Target: Putative N-acetyltransferase YafP, from Roseobacteraceae; the chain shown may be one domain of it.

Target sequence: MPIEIRPLTPEDAETAAEIFFDAVHYGTADVYSLEQRTAWAGRVVNPNGWLRKFENTSGFAADIDDSMVGFMTLDAAGYIDLAFVKAELSGRGIGKLLYRQIEARAKAENLPRLTSEASTKAKPFFMRMGWQVDKEQAVTKNGISLTNFKMSKQLDAICRSASSRTTAKQRG

Parent sequence, a 71-residue minibinder: QKLLKLSKEESDRAFIDFTYLYPQYKKLYKRNGEEFDPEDFFDFMEYLLKGTPYEEAFKEFKEEFKRNFQQ

All structures and effects described here come from computation, not from experiment.

## Trial 1: R13S

Arg13 sits on the binder's helix 1, and the mutation R13S replaces its long, charged side chain with a very short one. What does that do to binding?

Result: predicted affinity falls sharply, and the parent sequence stays as it is. In the parent, the binder's Arg13 lies against the target's Leu34, with the target's Arg37 close by, a neighbor of the same charge. For the serine mutant, the model cannot settle on a reliable placement at the interface, so there are no new contacts to compare. Serine's small size may be part of the problem, since it gives up most of the reach of arginine. Even so, one contact with Leu34 seems a modest thing to lose for so large a fall, and the contacts do not fully explain it.

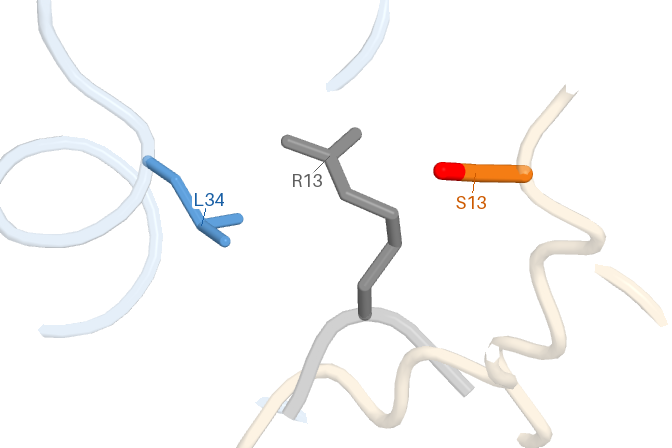
R13S laid onto the earlier design's pose, with the old side chain in gray, the new one in orange and the target's Leu34 in blue. Throughout, dashed lines are the polar contacts of just the one model drawn; the text follows the consensus of the predictions, so the two can differ.

## Trial 2: Y20R

Tyr20, also on helix 1 of the binder, rests against the target's Tyr26. If the mutation Y20R puts a positively charged side chain there, is binding helped or harmed?

Result: the mutation is predicted to boost binding, and the mutant becomes the new parent sequence. The binder's Arg20 still packs against the target's Tyr26, so the old contact survives the exchange. It also forms a salt bridge with the target's Asp22, which tyrosine, having no charge, could not do. The likely reason for the gain is this added pairing of opposite charges.

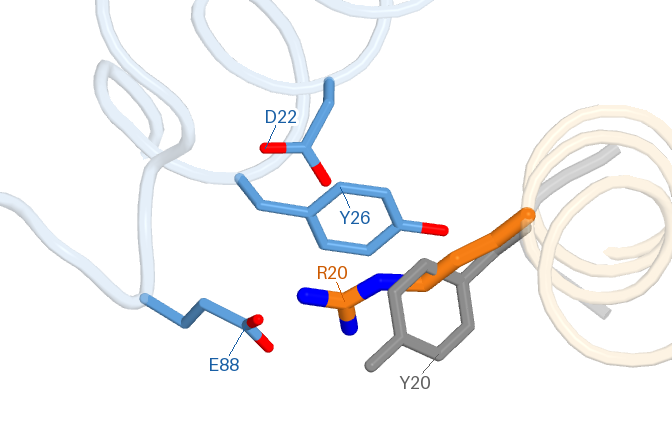
Y20R, with the target's Asp22, Tyr26 and Glu88 drawn.

## Trial 3: T19Q

Next to Arg20 on the binder is Thr19, which touches the target's Phe21 and Val45. What follows from T19Q, which swaps a small polar side chain for a longer one?

Result: computed binding goes up, and T19Q is carried forward into the parent sequence. The binder's Gln19 keeps both of threonine's contacts, with the target's Phe21 and Val45, and its side chain adds a hydrogen bond to the backbone of Val45. There is a cost elsewhere: the backbone hydrogen bond between the binder's Ile16 and the target's Arg43 is no longer seen. The mutant still comes out ahead, probably because the longer amide side chain can pack and hydrogen-bond at once.

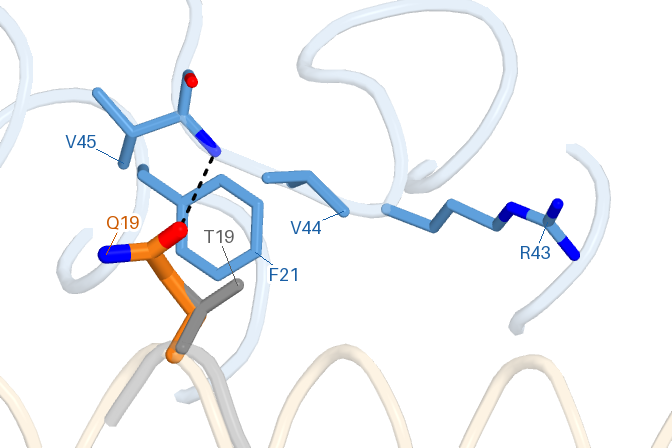
T19Q, with the target's Phe21, Arg43, Val44 and Val45 drawn.

## Trial 4: D43N

Asp43 is on the binder's helix 2 and has no steady contact with the target. Does it matter if D43N removes its negative charge while keeping almost the same shape?

Result: predicted affinity is essentially unchanged, and the parent sequence stays. Asn43 has no steady target contact either, so nothing at the interface is exchanged. The simplest inference is that this position lies too far from the target for a change of one charge to register.

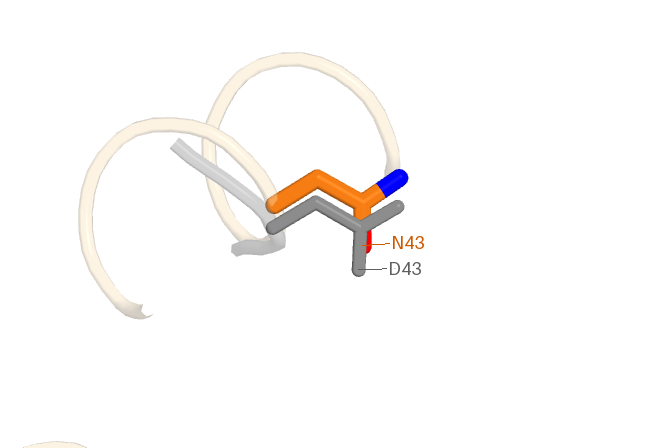
D43N, with no target residue close enough to be drawn.

## Trial 5: F65Y

Phe65, on helix 3 of the binder, packs against the target's Val44. The mutation F65Y keeps the aromatic ring and adds a hydroxyl group. How does the mutant compare with its parent?

Result: the mutation is computed to be unfavorable, a plain loss, and it is not kept. The binder's Tyr65 still packs against the target's Val44, but its hydroxyl gains no hydrogen bond. A polar group added beside a greasy valine without a partner may well be the reason. Other contacts thin out too: the binder's Glu9 no longer packs on the target's Leu34, Ile16 no longer packs on Arg43, and Lys26 loses its salt bridge with Glu14. Whether these losses cause the fall or merely accompany it cannot be told.

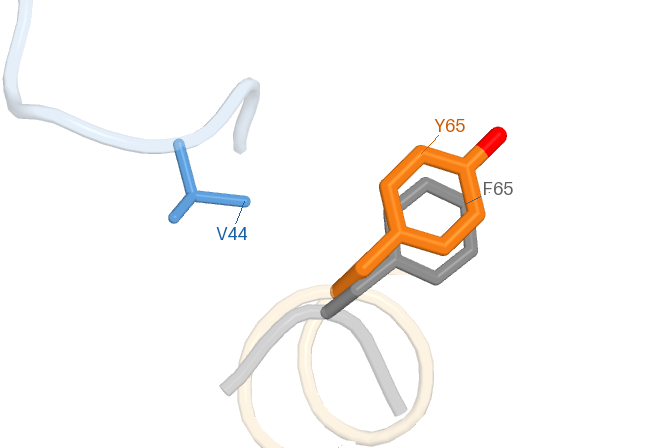
F65Y, with the target's Val44 drawn.

## Trial 6: Q19E

Position 19 of the binder now holds glutamine. Glutamate is almost the same size but carries a negative charge. Can Q19E stand in for it?

Result: a large predicted loss, so Gln19 remains in the parent sequence. In the parent, this residue packs on the target's Phe21 and Val45 and hydrogen-bonds through its side chain to the backbone of Val45. The glutamate mutant has no dependable predicted placement, so the fate of those contacts is unknown. Because the two side chains match so closely in size, the negative charge is the natural suspect: it is poorly suited to a spot between a phenylalanine and a valine.

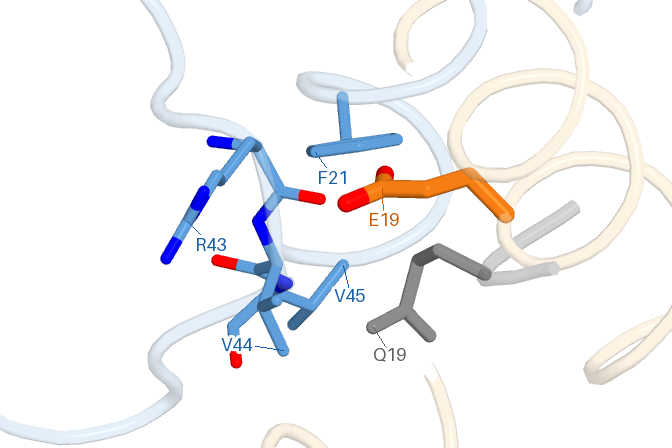
Q19E laid onto the earlier design's pose, with the target's Phe21, Arg43, Val44 and Val45 drawn.

## Trial 7: I16Y

Ile16 of the binder's helix 1 touches four target residues: Phe21, His25, Tyr26 and Arg43. Does the larger, aromatic side chain of I16Y suit that crowded place?

Result: I16Y is predicted to diminish binding severely, and the parent sequence is kept. The binder's Tyr16 still packs on the target's Phe21, His25 and Tyr26, but the packing on Arg43 disappears, as does the hydrogen bond from the residue's own backbone to Tyr26. The disturbance spreads along the helix: the binder's Glu9 and Arg13 both lose their packing on the target's Leu34, and Asp17 loses its hydrogen bond to Tyr26. A likely reason is bulk, with tyrosine too large to fit here without shifting its neighbors.

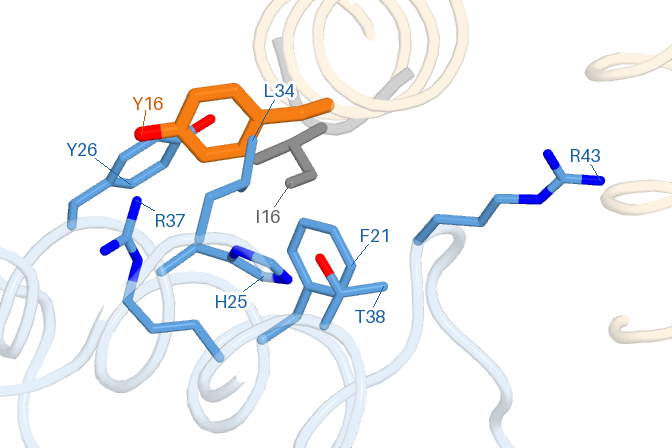
I16Y, with the target's Phe21, His25, Tyr26, Leu34, Arg37, Thr38 and Arg43 drawn.

## Trial 8: R13K

Back at position 13 of the binder, R13K keeps the positive charge but changes the shape of the side chain that carries it. Is the exchange noticed?

Result: computed binding holds level, and the parent sequence keeps its arginine. Arg13 packs on the target's Leu34 and sits near the like-charged Arg37; Lys13 makes only slight contact with Leu34. The looser packing appears to cost little, perhaps because lysine is still long and carries the same charge.

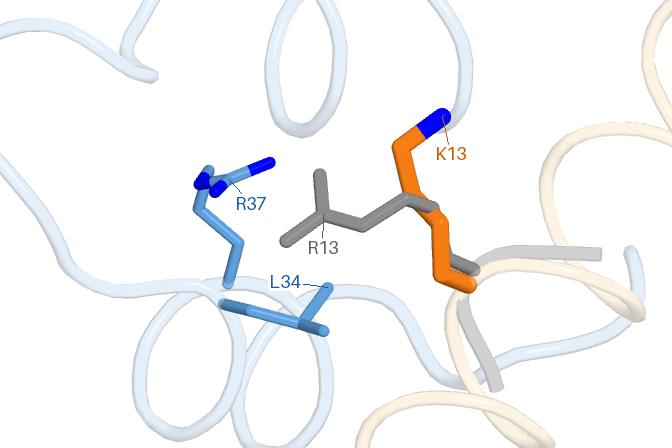
R13K, with the target's Leu34 and Arg37 drawn.

## Trial 9: F69Y

Phe69, near the end of the binder's helix 3, packs on the target's Glu14, Val45 and Pro47. What does a hydroxyl group do here, when F69Y adds one?

Result: a predicted gain, and the mutant becomes the parent sequence. The binder's Tyr69 keeps all three of phenylalanine's contacts and adds a hydrogen bond to the target's Glu18. Elsewhere, the binder's Phe65 no longer packs on the target's Val44, yet the balance is still positive. The probable reason is that the added hydroxyl finds a polar partner while the ring goes on packing as before.

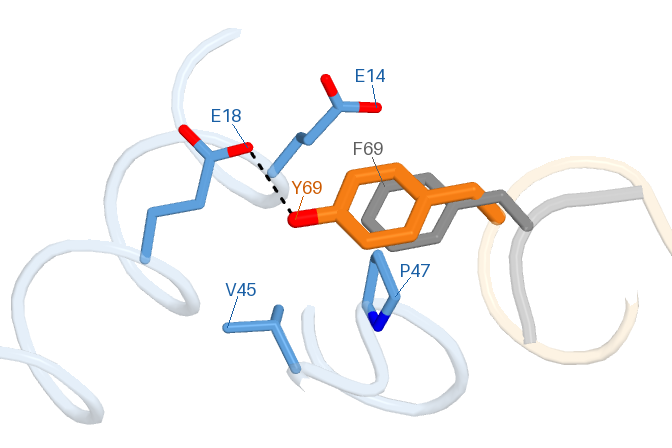
F69Y, with the target's Glu14, Glu18, Val45 and Pro47 drawn.

## Trial 10: S11T

Ser11 of the binder's helix 1 only grazes the target's Arg43. Would the one extra methyl group of S11T make more of that contact?

Result: there is no real change in predicted affinity, and S11T is not carried forward. Thr11 touches the target's Arg43 as lightly as serine does. The added methyl group is probably too small to build a contact where there was hardly one to begin with.

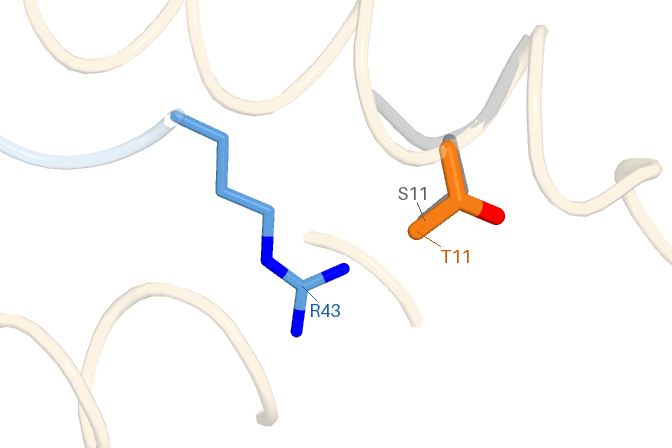
S11T, with the target's Arg43 drawn.

## Trial 11: R13Q

Suppose the binder's residue 13 stays fairly long but gives up its charge, as in R13Q. Where does that leave binding?

Result: the mutant is computed to bind about as well as its parent, which is retained. Arg13 packs on the target's Leu34 with the like-charged Arg37 nearby. Gln13 makes only light contact with the target's Tyr26, Leu34 and Arg37. One reading is that weaker packing and relief from the neighboring positive charge roughly cancel.

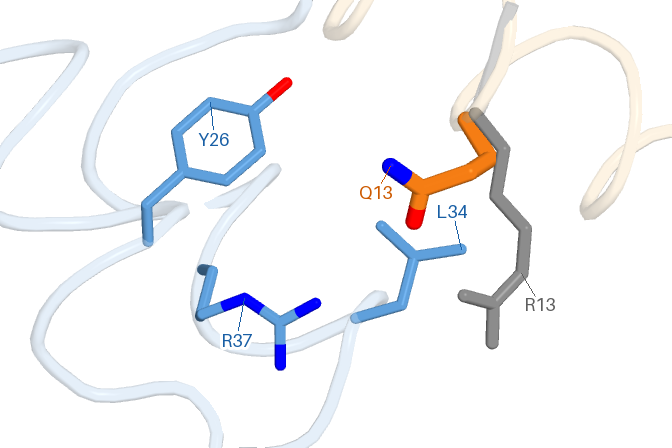
R13Q, with the target's Tyr26, Leu34 and Arg37 drawn.

## Trial 12: K27L

Lys27, on the binder's helix 1, lies close to a target residue of the same charge, Lys86. What happens when K27L replaces it with an uncharged, greasy side chain?

Result: predicted affinity rises, and Leu27 enters the parent sequence. The new side chain does little by direct contact, brushing only the target's Ser67. Nearby, the binder's Lys30 gains a side-chain hydrogen bond to the backbone of the target's Asp66. Removing the repulsion with Lys86 is a reasonable explanation, though this single mutation cannot separate the loss of charge from the arrival of leucine.

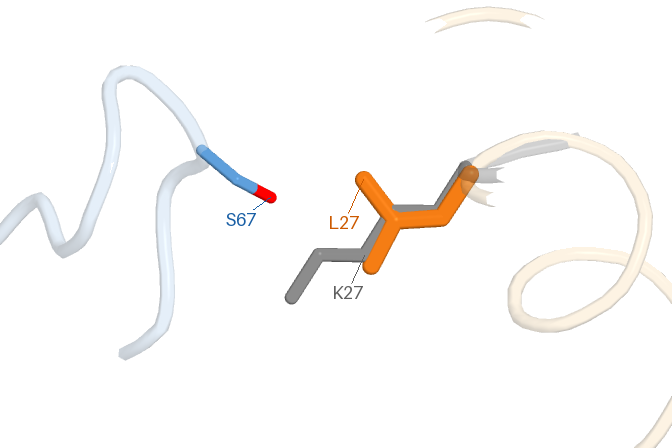
K27L, with the target's Ser67 drawn.

## Trial 13: L28A

Leu28 is the next residue along the binder's helix 1, and it has no steady contact with the target. Does trimming it to alanine, L28A, show up in binding?

Result: predicted binding stays where it was, and so does the parent sequence. Neither Leu28 nor Ala28 has a steady target contact. With no interface role to lose, the smaller side chain seems to be tolerated.

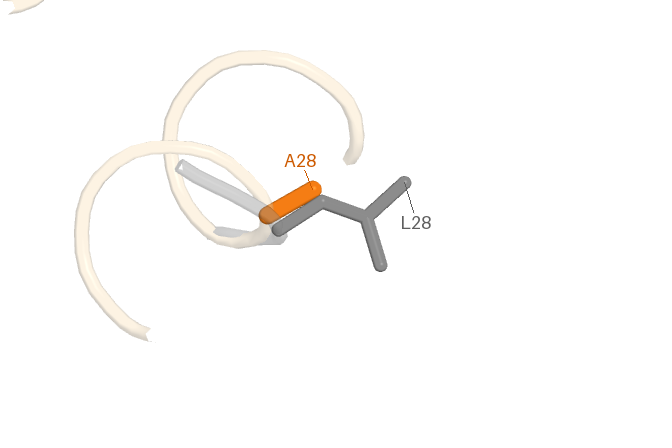
L28A, with no target residue close enough to be drawn.

## Trial 14: R13Q

R13Q has been tried before, but the parent sequence now carries Leu27. Does the new background alter the answer?

Result: it does not; the mutation is again computed to be neutral, and Arg13 stays. In this parent, the binder's Arg13 is noted only for its closeness to the like-charged Arg37 of the target. Gln13 again lightly touches the target's Tyr26, Leu34 and Arg37. Since neither side chain holds the target firmly, it is reasonable that exchanging them changes little.

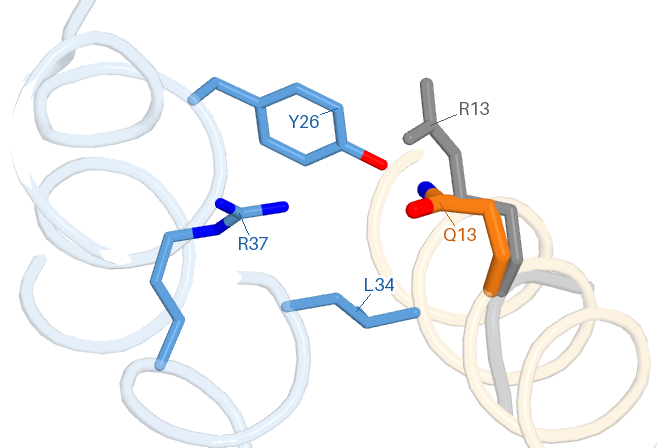
R13Q in the parent carrying Leu27, with the target's Tyr26, Leu34 and Arg37 drawn.

## Trial 15: L21K

Leu21 is on the binder's helix 1 but has no steady contact with the target. What does a charged side chain do there, in L21K?

Result: computed binding goes down steeply, and the parent sequence stands. The model gives no trustworthy placement for the mutant, and the contacts cannot explain the loss, because Leu21 has none with the target. It may be that this leucine supports the binder's own fold, where a lysine's charge would be unwelcome.

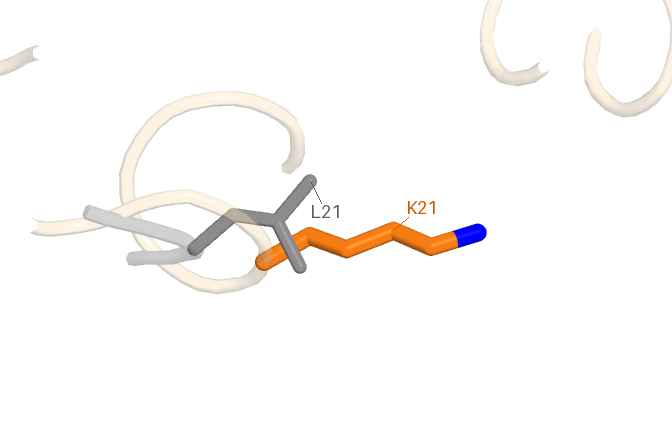
L21K, with no target residue close enough to be drawn.

## The final design

The best design carries Y20R/T19Q/F69Y/K27L, and its predicted affinity is far above that of the starting sequence.

Final sequence: QKLLKLSKEESDRAFIDFQRLYPQYKLLYKRNGEEFDPEDFFDFMEYLLKGTPYEEAFKEFKEEFKRNYQQ

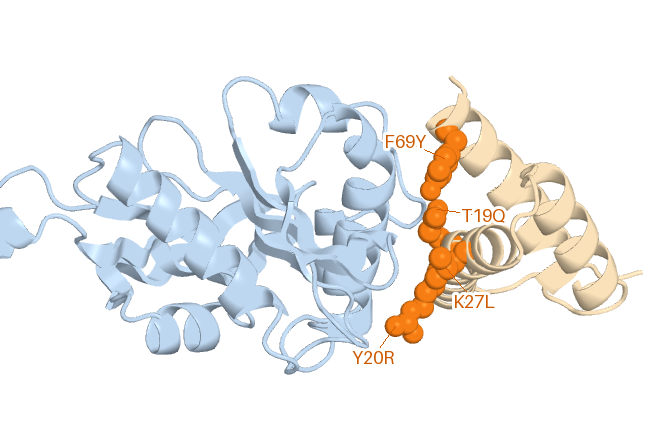
The whole final complex, with the target in pale blue, the binder in pale orange and the side chains that differ from the start as orange spheres.

## What this target wants from a binder

The predictions favor a binder that lays helices 1 and 3 against the target and matches each side chain to its neighbors. At position 16, they favor a compact, greasy isoleucine among the target's Phe21, His25, Tyr26 and Arg43; tyrosine fares much worse. At position 19, they favor a long, neutral side chain that packs and also hydrogen-bonds to the backbone of Val45, so glutamine does better than threonine and far better than glutamate. At position 20, arginine is favored because it can pair with Asp22 and still lie on Tyr26.

Helix 3 shows that a hydroxyl group needs a partner. Tyrosine is favored at position 69, where Glu18 is within reach, but phenylalanine is favored at position 65, beside Val44.

Charge should answer charge. In the final model, the binder's Asp12 and Glu64 form salt bridges with the target's Arg43, and Lys26 does so with Glu14 and Glu18, although none of these three binder residues is tested by mutation. Near Lys86, a positive charge at position 27 looks best avoided, with the caution that only leucine has been tried in its place.

Position 13 is more forgiving: arginine, lysine and glutamine come out alike, while serine, tried only in the starting sequence, does far worse. A side chain with some length is therefore the safer choice. Finally, a lack of target contact does not make a residue free to change. Positions 28 and 43 accept the mutations tried, but Leu21 does not accept lysine.